A minibinder for a nuclear transport factor 2 family protein

The target was a nuclear transport factor 2 family protein from Bradyrhizobium elkanii.

Target sequence: MLGDLSSFEEMSGTLKAERACWETYLDYFDIIEGPGPNRAAANCFTRDTQVTYGMRGEVVVLTGRDEYAEFLEGCDTFYEMLADVARHPRFTWSDGILRLTTKVISRQWLVANAQHGKQGPANFVAVGHTEDEFACVDGNWLISSRIVRPAAGATAIGALP

Starting binder sequence: MISEKEFKKKAEEVAEIIEKVINKSEKKVKYKIKFKEKDKNKKTGKVKTVTMLLNDKKVSNKFLKFLASQLLIATGVENGSVEVKKLKN

Predicted starting complex, target first:
Amino acid sequence: MLGDLSSFEEMSGTLKAERACWETYLDYFDIIEGPGPNRAAANCFTRDTQVTYGMRGEVVVLTGRDEYAEFLEGCDTFYEMLADVARHPRFTWSDGILRLTTKVISRQWLVANAQHGKQGPANFVAVGHTEDEFACVDGNWLISSRIVRPAAGATAIGALP
Amino acid sequence: MISEKEFKKKAEEVAEIIEKVINKSEKKVKYKIKFKEKDKNKKTGKVKTVTMLLNDKKVSNKFLKFLASQLLIATGVENGSVEVKKLKN
Repeated sequence: MLGDLSSFEEMSGTLKAERACWETYLDYFDIIEGPGPNRAAANCFTRDTQVTYGMRGEVVVLTGRDEYAEFLEGCDTFYEMLADVARHPRFTWSDGILRLTTKVISRQWLVANAQHGKQGPANFVAVGHTEDEFACVDGNWLISSRIVRPAAGATAIGALP
Repeated sequence: MISEKEFKKKAEEVAEIIEKVINKSEKKVKYKIKFKEKDKNKKTGKVKTVTMLLNDKKVSNKFLKFLASQLLIATGVENGSVEVKKLKN
């Protein structure tokens, strides 16, 4: 309907917000898979964010950007390499909140395994998804809540150190 | 395919990197890690406590808990949980 510019403008604004959120989501992975420091990936999150890692029989909750940044420093210490595949992003809008569910496969190489190096098989594979909520802060769409949910649990591929 | 000599050289380079990452600090910090396994059909589960010495790096207890939990599950312990405590000297 070309006669309803208000509806078209609302859809265009929604798509711009979704695109910005997807870019923020991808920036997180670009940083954690990059040369470091991995704590910088916490900048993809709001100051008062909450990140929850659902583990089988266990839950790890990180409250606030600063605590999550401290957590992410562990990646620099213990991982040689992270290679994650994000797939099937699904955006939803409910109760005024922009949400994203994305399926993820995470391949992880541990630093302590000098015999395998970066070119050997991954020590560990995790399969699951992320459930994110976003907020716009000073024109930037940032992650205000993340839940990481395993689907199949963790699976070792190569030799554990 | 690299030669055996090149392989040994790369392995030594990898070892040096690991030493730099893990052993940067001259101080070591004790961590107490308690592994638990619950059997939903039983009132008591298995418990194993391990004391580890790690270089004095900024590693959050929650990250160690996260990593240890993933590894525990990967070894086949389905209902495992992990508690981490940094010990002060």

All structures and binding effects described here were predicted by computation, and none was measured.

The first variant changed K to Q at position 62, in the binder's second helix: a worse binder, by prediction. The lysine had rested against target V60, L62 and E67, forming a salt bridge with E67 and a hydrogen bond to the backbone of V61. Glutamine, shorter and uncharged, kept the other contacts but lost touch with E67, which may explain the decline. The starting design remained the incumbent, the best design so far.

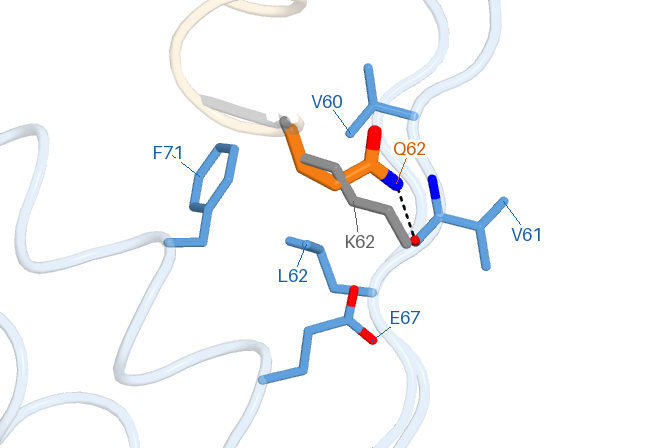
K to Q at position 62 beside target V60, V61, L62 and E67, with the old side chain gray, the new one orange and target residues blue. Only one of the repeated predictions is pictured each time, with dashes for its possible hydrogen bonds; a bond that most other predictions lack is treated as absent in the text.

In terms of predicted binding, F to D at position 63 with V to L at position 82 was a long step backward. Binder F63 had lain against target F71, G74, C75, F78 and Y79, whereas V82, in the third strand, had only grazed target E58. The variant could not be placed reliably on the target. Putting a carboxylate on a largely nonpolar surface was the likelier cause, although the mutations were not tested apart.

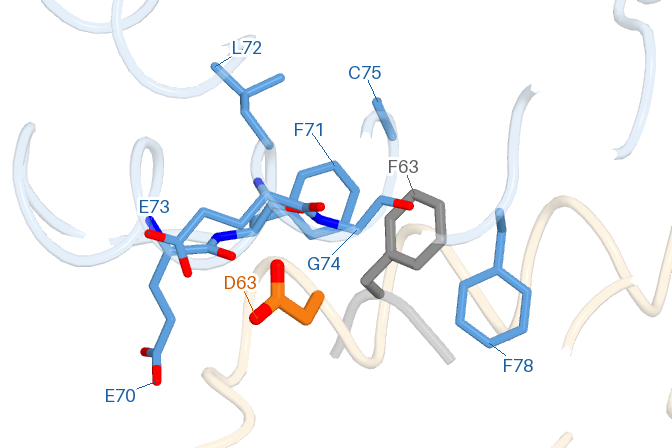
F to D at position 63, overlaid on the earlier pose, with target F71, G74, C75 and F78.

Four changes were made to the second helix: K to W at position 62, F to H at 63, K to N at 65 and Q to Y at 70. The predicted outcome was a steep decline, with no dependable pose. Besides altering positions 62 and 63, the variant removed binder K65's salt bridge to target E58 and replaced Q70, which had touched target M55 and F124. No single mutation could be blamed.

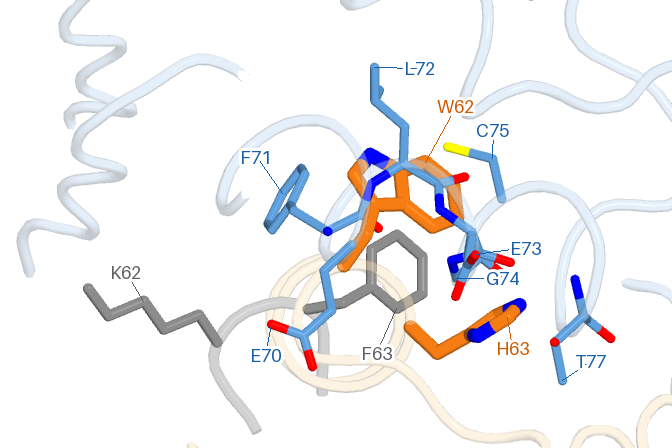
K to W at position 62 and F to H at 63, overlaid on the earlier pose, near target E70, F71, G74 and C75.

Changing K to R at position 62 was predicted to make the binder hold the target less well. Arginine preserved the salt bridge to target E67, the hydrogen bond to V61 and the contact with L62, but no longer lay against V60. Positive charge alone was evidently insufficient, and the broad guanidinium group may have fitted the site less well than lysine.

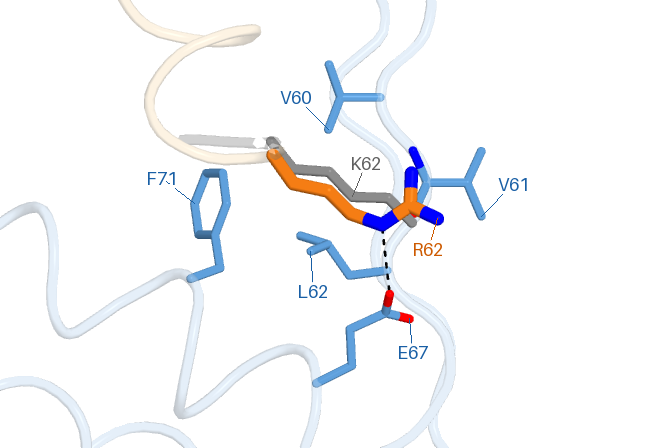
K to R at position 62, with target V60, V61, L62 and E67.

In the model, L to V at position 53 with K to Y at position 62 appeared to leave the binder much worse at binding. Binder L53, in the second strand, had made no lasting target contact, and the variant had no trustworthy pose. A bulky tyrosine may have crowded the site between target V60 and E67, or the shorter valine may have unsettled the binder's own fold.

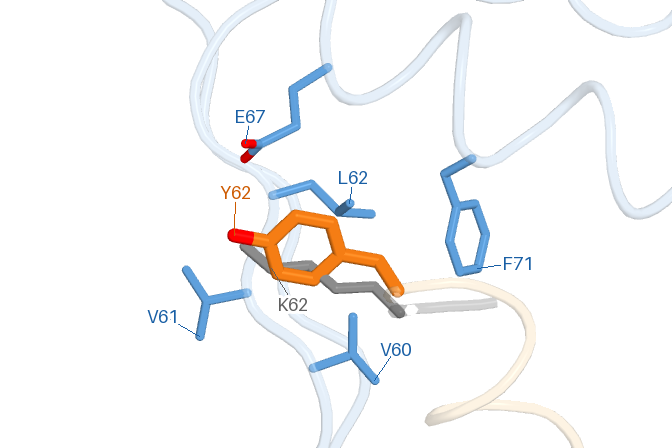
K to Y at position 62, with target V60, V61, L62 and E67.

The next variant combined L to V at position 54, F to N at 63, L to G at 67 and Q to M at 70: a far worse binder in the prediction. Binder L54 had not engaged the target, but F63 and L67 had both pressed against target F78. No reliable complex emerged. Losing both hydrophobic side chains, and putting flexible glycine in a helix, were plausible causes.

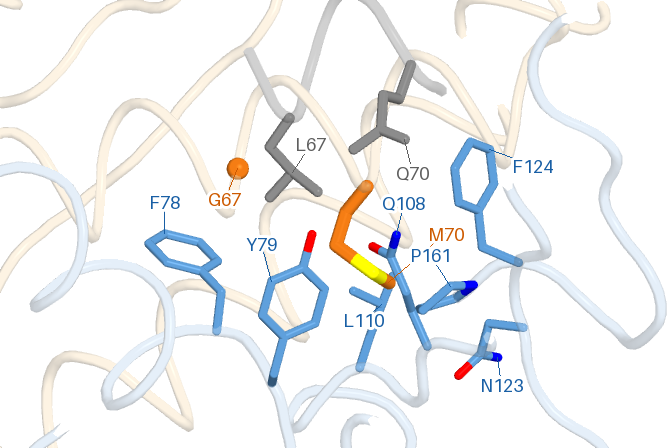
Q to M at position 70 and L to G at 67, overlaid on the earlier pose, near target F78, Y79, Q108 and F124.

For computed binding, V to K at position 82 was a step back from the incumbent. The valine had brushed target E58, yet the lysine found no steady partner despite that nearby negative charge. The pose shifted, and binder V59, Q70 and S81 lost their contacts with target F78, M55 and E58, respectively. The effect seemed to act through the seating of the whole binder.

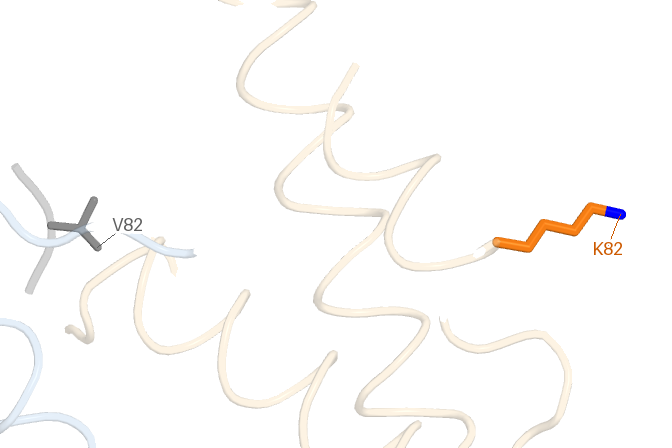
V to K at position 82, with the old binder overlaid on the new pose and no target residue near enough to draw.

The binder was next changed from F to W at position 63, and predicted binding declined. Tryptophan still lay against target F71, G74, C75 and F78 but missed Y79. Binder V59 and L64 also came away from target F78, although V21 and I73 gained contacts elsewhere. The larger ring probably disturbed the close fit around F78.

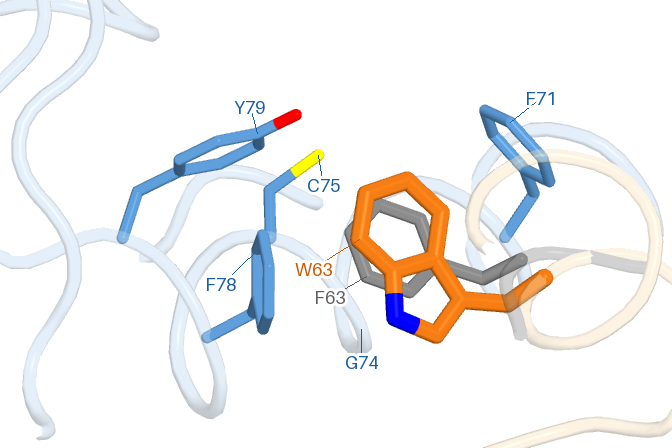
F to W at position 63, with target F71, G74, C75, F78 and Y79.

Replacing M with I at position 52 made the binder, by prediction, bind better. Neither side chain at this second-strand position held a steady target contact. Elsewhere, binder V21 reached target L110 and K58 reached target E73, while Q70 left target M55. Beta-branched isoleucine suits strands and may have steadied the fold, but the contacts offered no direct explanation. This variant became the incumbent.

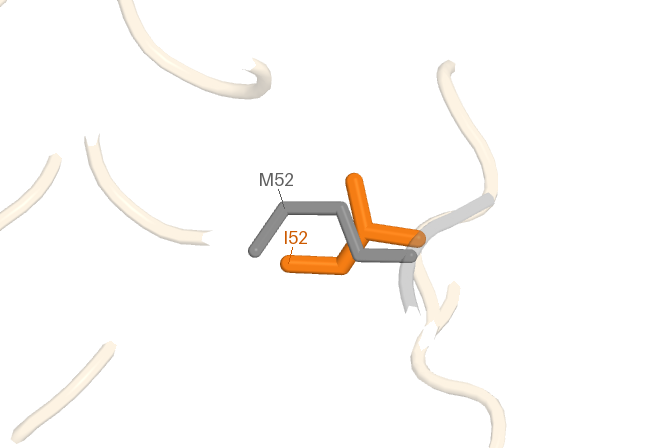
M to I at position 52, with no target residue near enough to draw.

In the model, T to P at position 51 seemed to leave the binder no better or worse at binding. Neither residue engaged the target, and binder V21 and I73 lost contacts with target L110 and G153 at no apparent cost. The strand tolerated proline here, but the mutation was not kept.

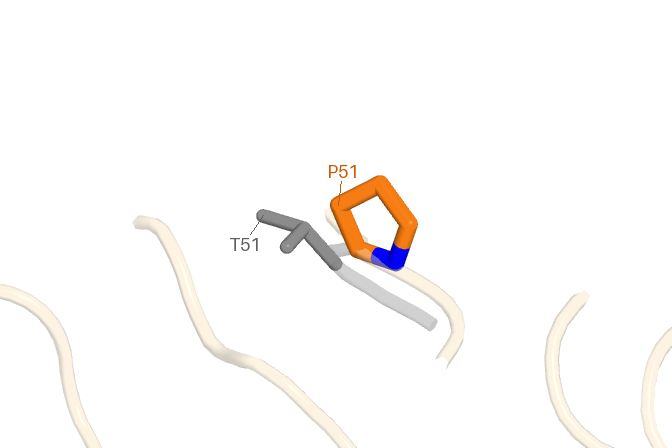
T to P at position 51, with no target residue near enough to draw.

Then came E to K at position 16, in the first helix, with K to G at position 42, in a loop: a better binder, as computed. Neither position touched the target steadily before or after. Binder L71 gained a contact with target L110, while V21, K58 and I73 each lost a contact. These changes did not explain the gain. Both mutations passed into the new incumbent.

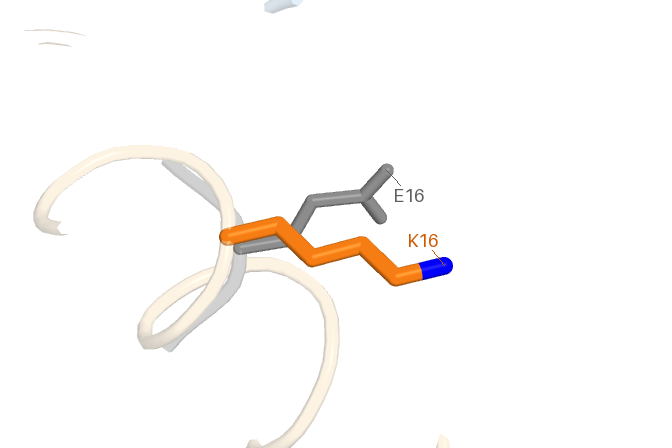
E to K at position 16, with no target residue near enough to draw.

In terms of predicted binding, I to L at position 18 was neither a gain nor a loss. Both isomers reached target F78 from the first helix, suggesting that either nonpolar shape served. Binder Q70 lost hydrogen bonds to target Y79 and Q108 without an evident penalty. The incumbent stood.

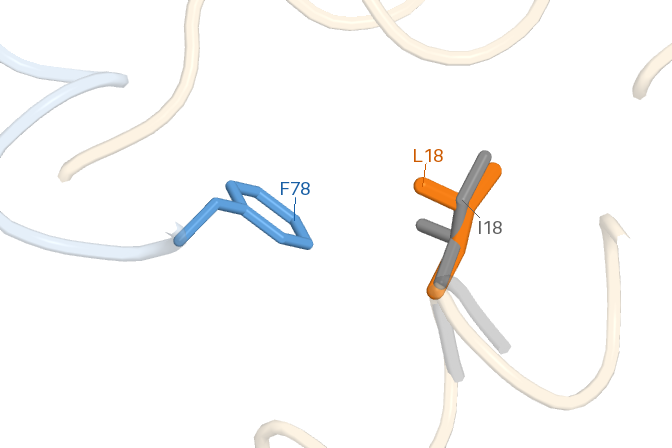
I to L at position 18, with target F78.

Four mutations were introduced together: I to L at position 17, K to Q at 65, F to K at 66 and L to E at 67. Predicted binding fell sharply. Binder residue 17 moved from target P161 to L110 and L160, and Q65 made a hydrogen bond to target E58 in place of the salt bridge. Binder K66 still touched target Y53, M55 and F71, and binder E67 met target F78 and formed a hydrogen bond with Y79. Binder I18 and V59, however, lost target F78. The likely cost was burying charges where hydrophobic side chains had sat, since a contact can persist while its chemistry becomes unfavorable.

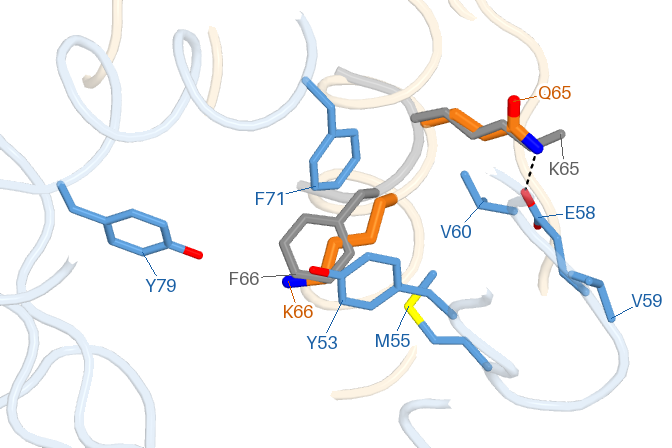
F to K at position 66 and K to Q at 65, with target Y53, M55, E58, V60 and F71.

Combining T to P at position 51, N to D at 55, K to H at 62 and E to L at 78 was predicted to make the binder bind better. The pose shifted. Binder P51 now touched target A112, and D55 lay against target T77 with a backbone hydrogen bond, where neither predecessor had made steady contact. Binder H62 still spanned target V60, L62 and E67, without lysine's salt bridge or hydrogen bond. Binder L78 gave up a salt bridge to target R56 and only skimmed it.

In the first helix, binder E4 and F7 arrived at target R56, while I17 left target P161, and I18 and V21 left target F78. The gain may have come from this reseating. Proline at 51 had been neutral alone in an earlier incumbent, and no single mutation could take the credit. All four were carried forward.

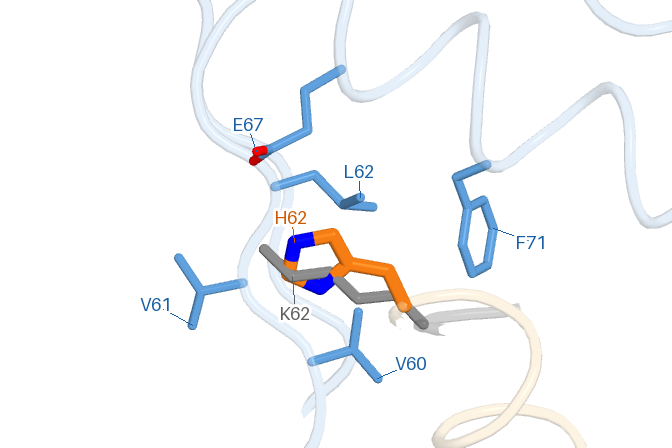
K to H at position 62, with target V60, V61, L62 and E67.

In the model, S to D at position 60, H to A at 62, F to Q at 66 and Q to I at 70 appeared to leave the binder far worse at binding. Its placement became uncertain. Binder S60 had touched target E70, so aspartate risked charge repulsion. The other mutations removed the rings at 62 and 66 and the amide through which binder Q70 had bonded to target Q108. Any of these could have contributed.

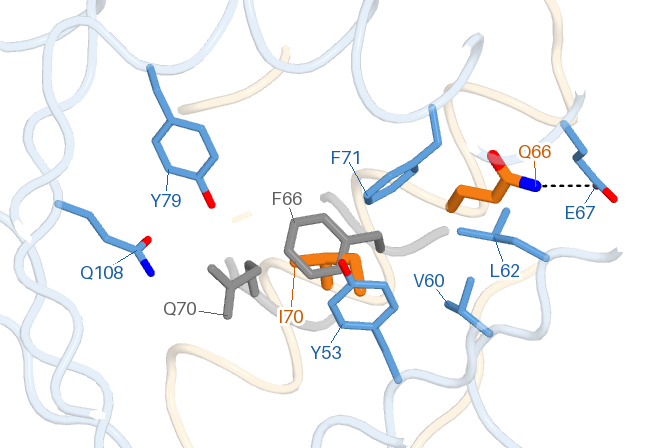
F to Q at position 66 and Q to I at 70, with target Y53, F71, Y79 and Q108.

Another variant carried M to A at position 1, E to L at 4, F to L at 63 and S to T at 69: a much worse predicted binder. It adopted a different pose. Binder residue 1 moved from the edge of target R56 to E58 and V61, residue 4 from R56 and G57 to L62, E67 and E70, and residue 69 from glancing contact with M55 and V59 to the edge of F71. Binder L63 lay at target A112, away from phenylalanine's site. Losing that aromatic anchor may have released the original arrangement, though it was not tested alone.

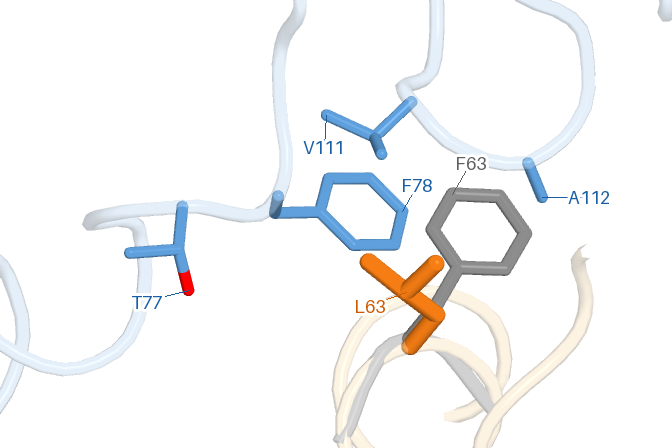
F to L at position 63, with the old binder overlaid on the new pose, near target T77, F78, V111 and A112.

For predicted binding, M to S at position 1, E to D at 4, S to R at 60 and F to Y at 66 were together a large step backward. No credible pose remained. The variant shortened binder E4, which had met target R56 and G57, put a long side chain beside target E70, and added a hydroxyl to the ring lying against target Y53, M55 and F71. Their separate effects were unresolved.

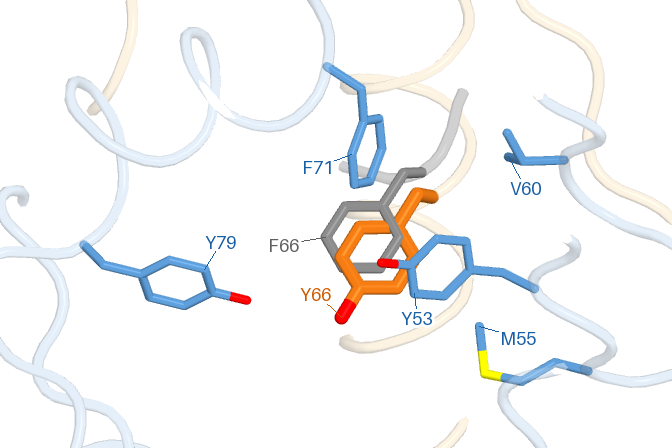
F to Y at position 66, with target Y53, M55, V60 and F71.

Two changes were made in the binder's strands, V to T at position 29 and L to V at position 53. The computed outcome was a steep decline in binding. Position 29 made no steady target contact in either form, while the shorter residue at 53 lost leucine's contact with target V111. The pose shifted, pulling binder E4 and F7 from target R56 and returning I17 and I18 to target P161 and F78. Valine at 53 had also featured in an earlier large decline, when the position was off the interface, so a disturbed fold was plausible. It was never tested alone.

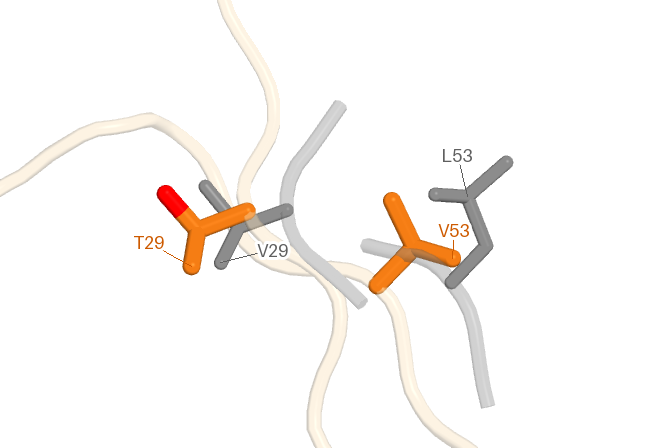
L to V at position 53 and V to T at 29, with the old binder overlaid on the new pose and no target residue near enough to draw.

The best design overall was the incumbent carrying E to K at position 16, K to G at 42, T to P at 51, M to I at 52, N to D at 55, K to H at 62 and E to L at 78. It was predicted to bind far better than the starting design, with a confidently modelled interface.

Final binder sequence: MISEKEFKKKAEEVAKIIEKVINKSEKKVKYKIKFKEKDKNGKTGKVKTVPILLDDKKVSNHFLKFLASQLLIATGVLNGSVEVKKLKN

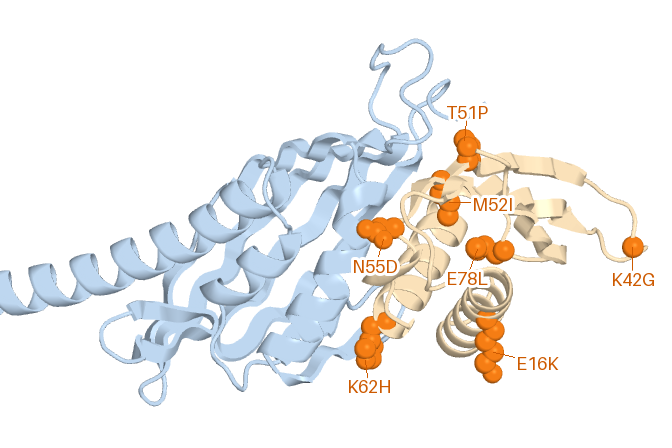
The final complex, with the target pale blue, the binder pale orange and side chains that differ from the start as orange spheres.

The predictions favored a hydrophobic center on the binder's second helix, with F63 against target F71, G74, C75 and F78, and F66 against target Y53, M55 and F71. Binder I52, L54 and L67 supplied further nonpolar cover for target F78, and L53 met target V111. Position 62 appeared to need a side chain spanning target V60, L62 and E67, as lysine and histidine did, with no strict need for a salt bridge. Around this center, the favored design set binder E4 and F7 against target R56, D55 against target T77, K58 in a salt bridge with target D76, and Q70 in a hydrogen bond with target Q108.

The predictions disfavored tryptophan at binder position 63, glutamine or arginine at 62, and lysine at 82. Every variant that replaced F63, F66 or L67, or shortened L53, was predicted to bind worse, though most carried other mutations too. What the predictions favored for this target was keeping those hydrophobic side chains intact and free of charged substitutes, while seeking gains at the rim and in the supporting fold.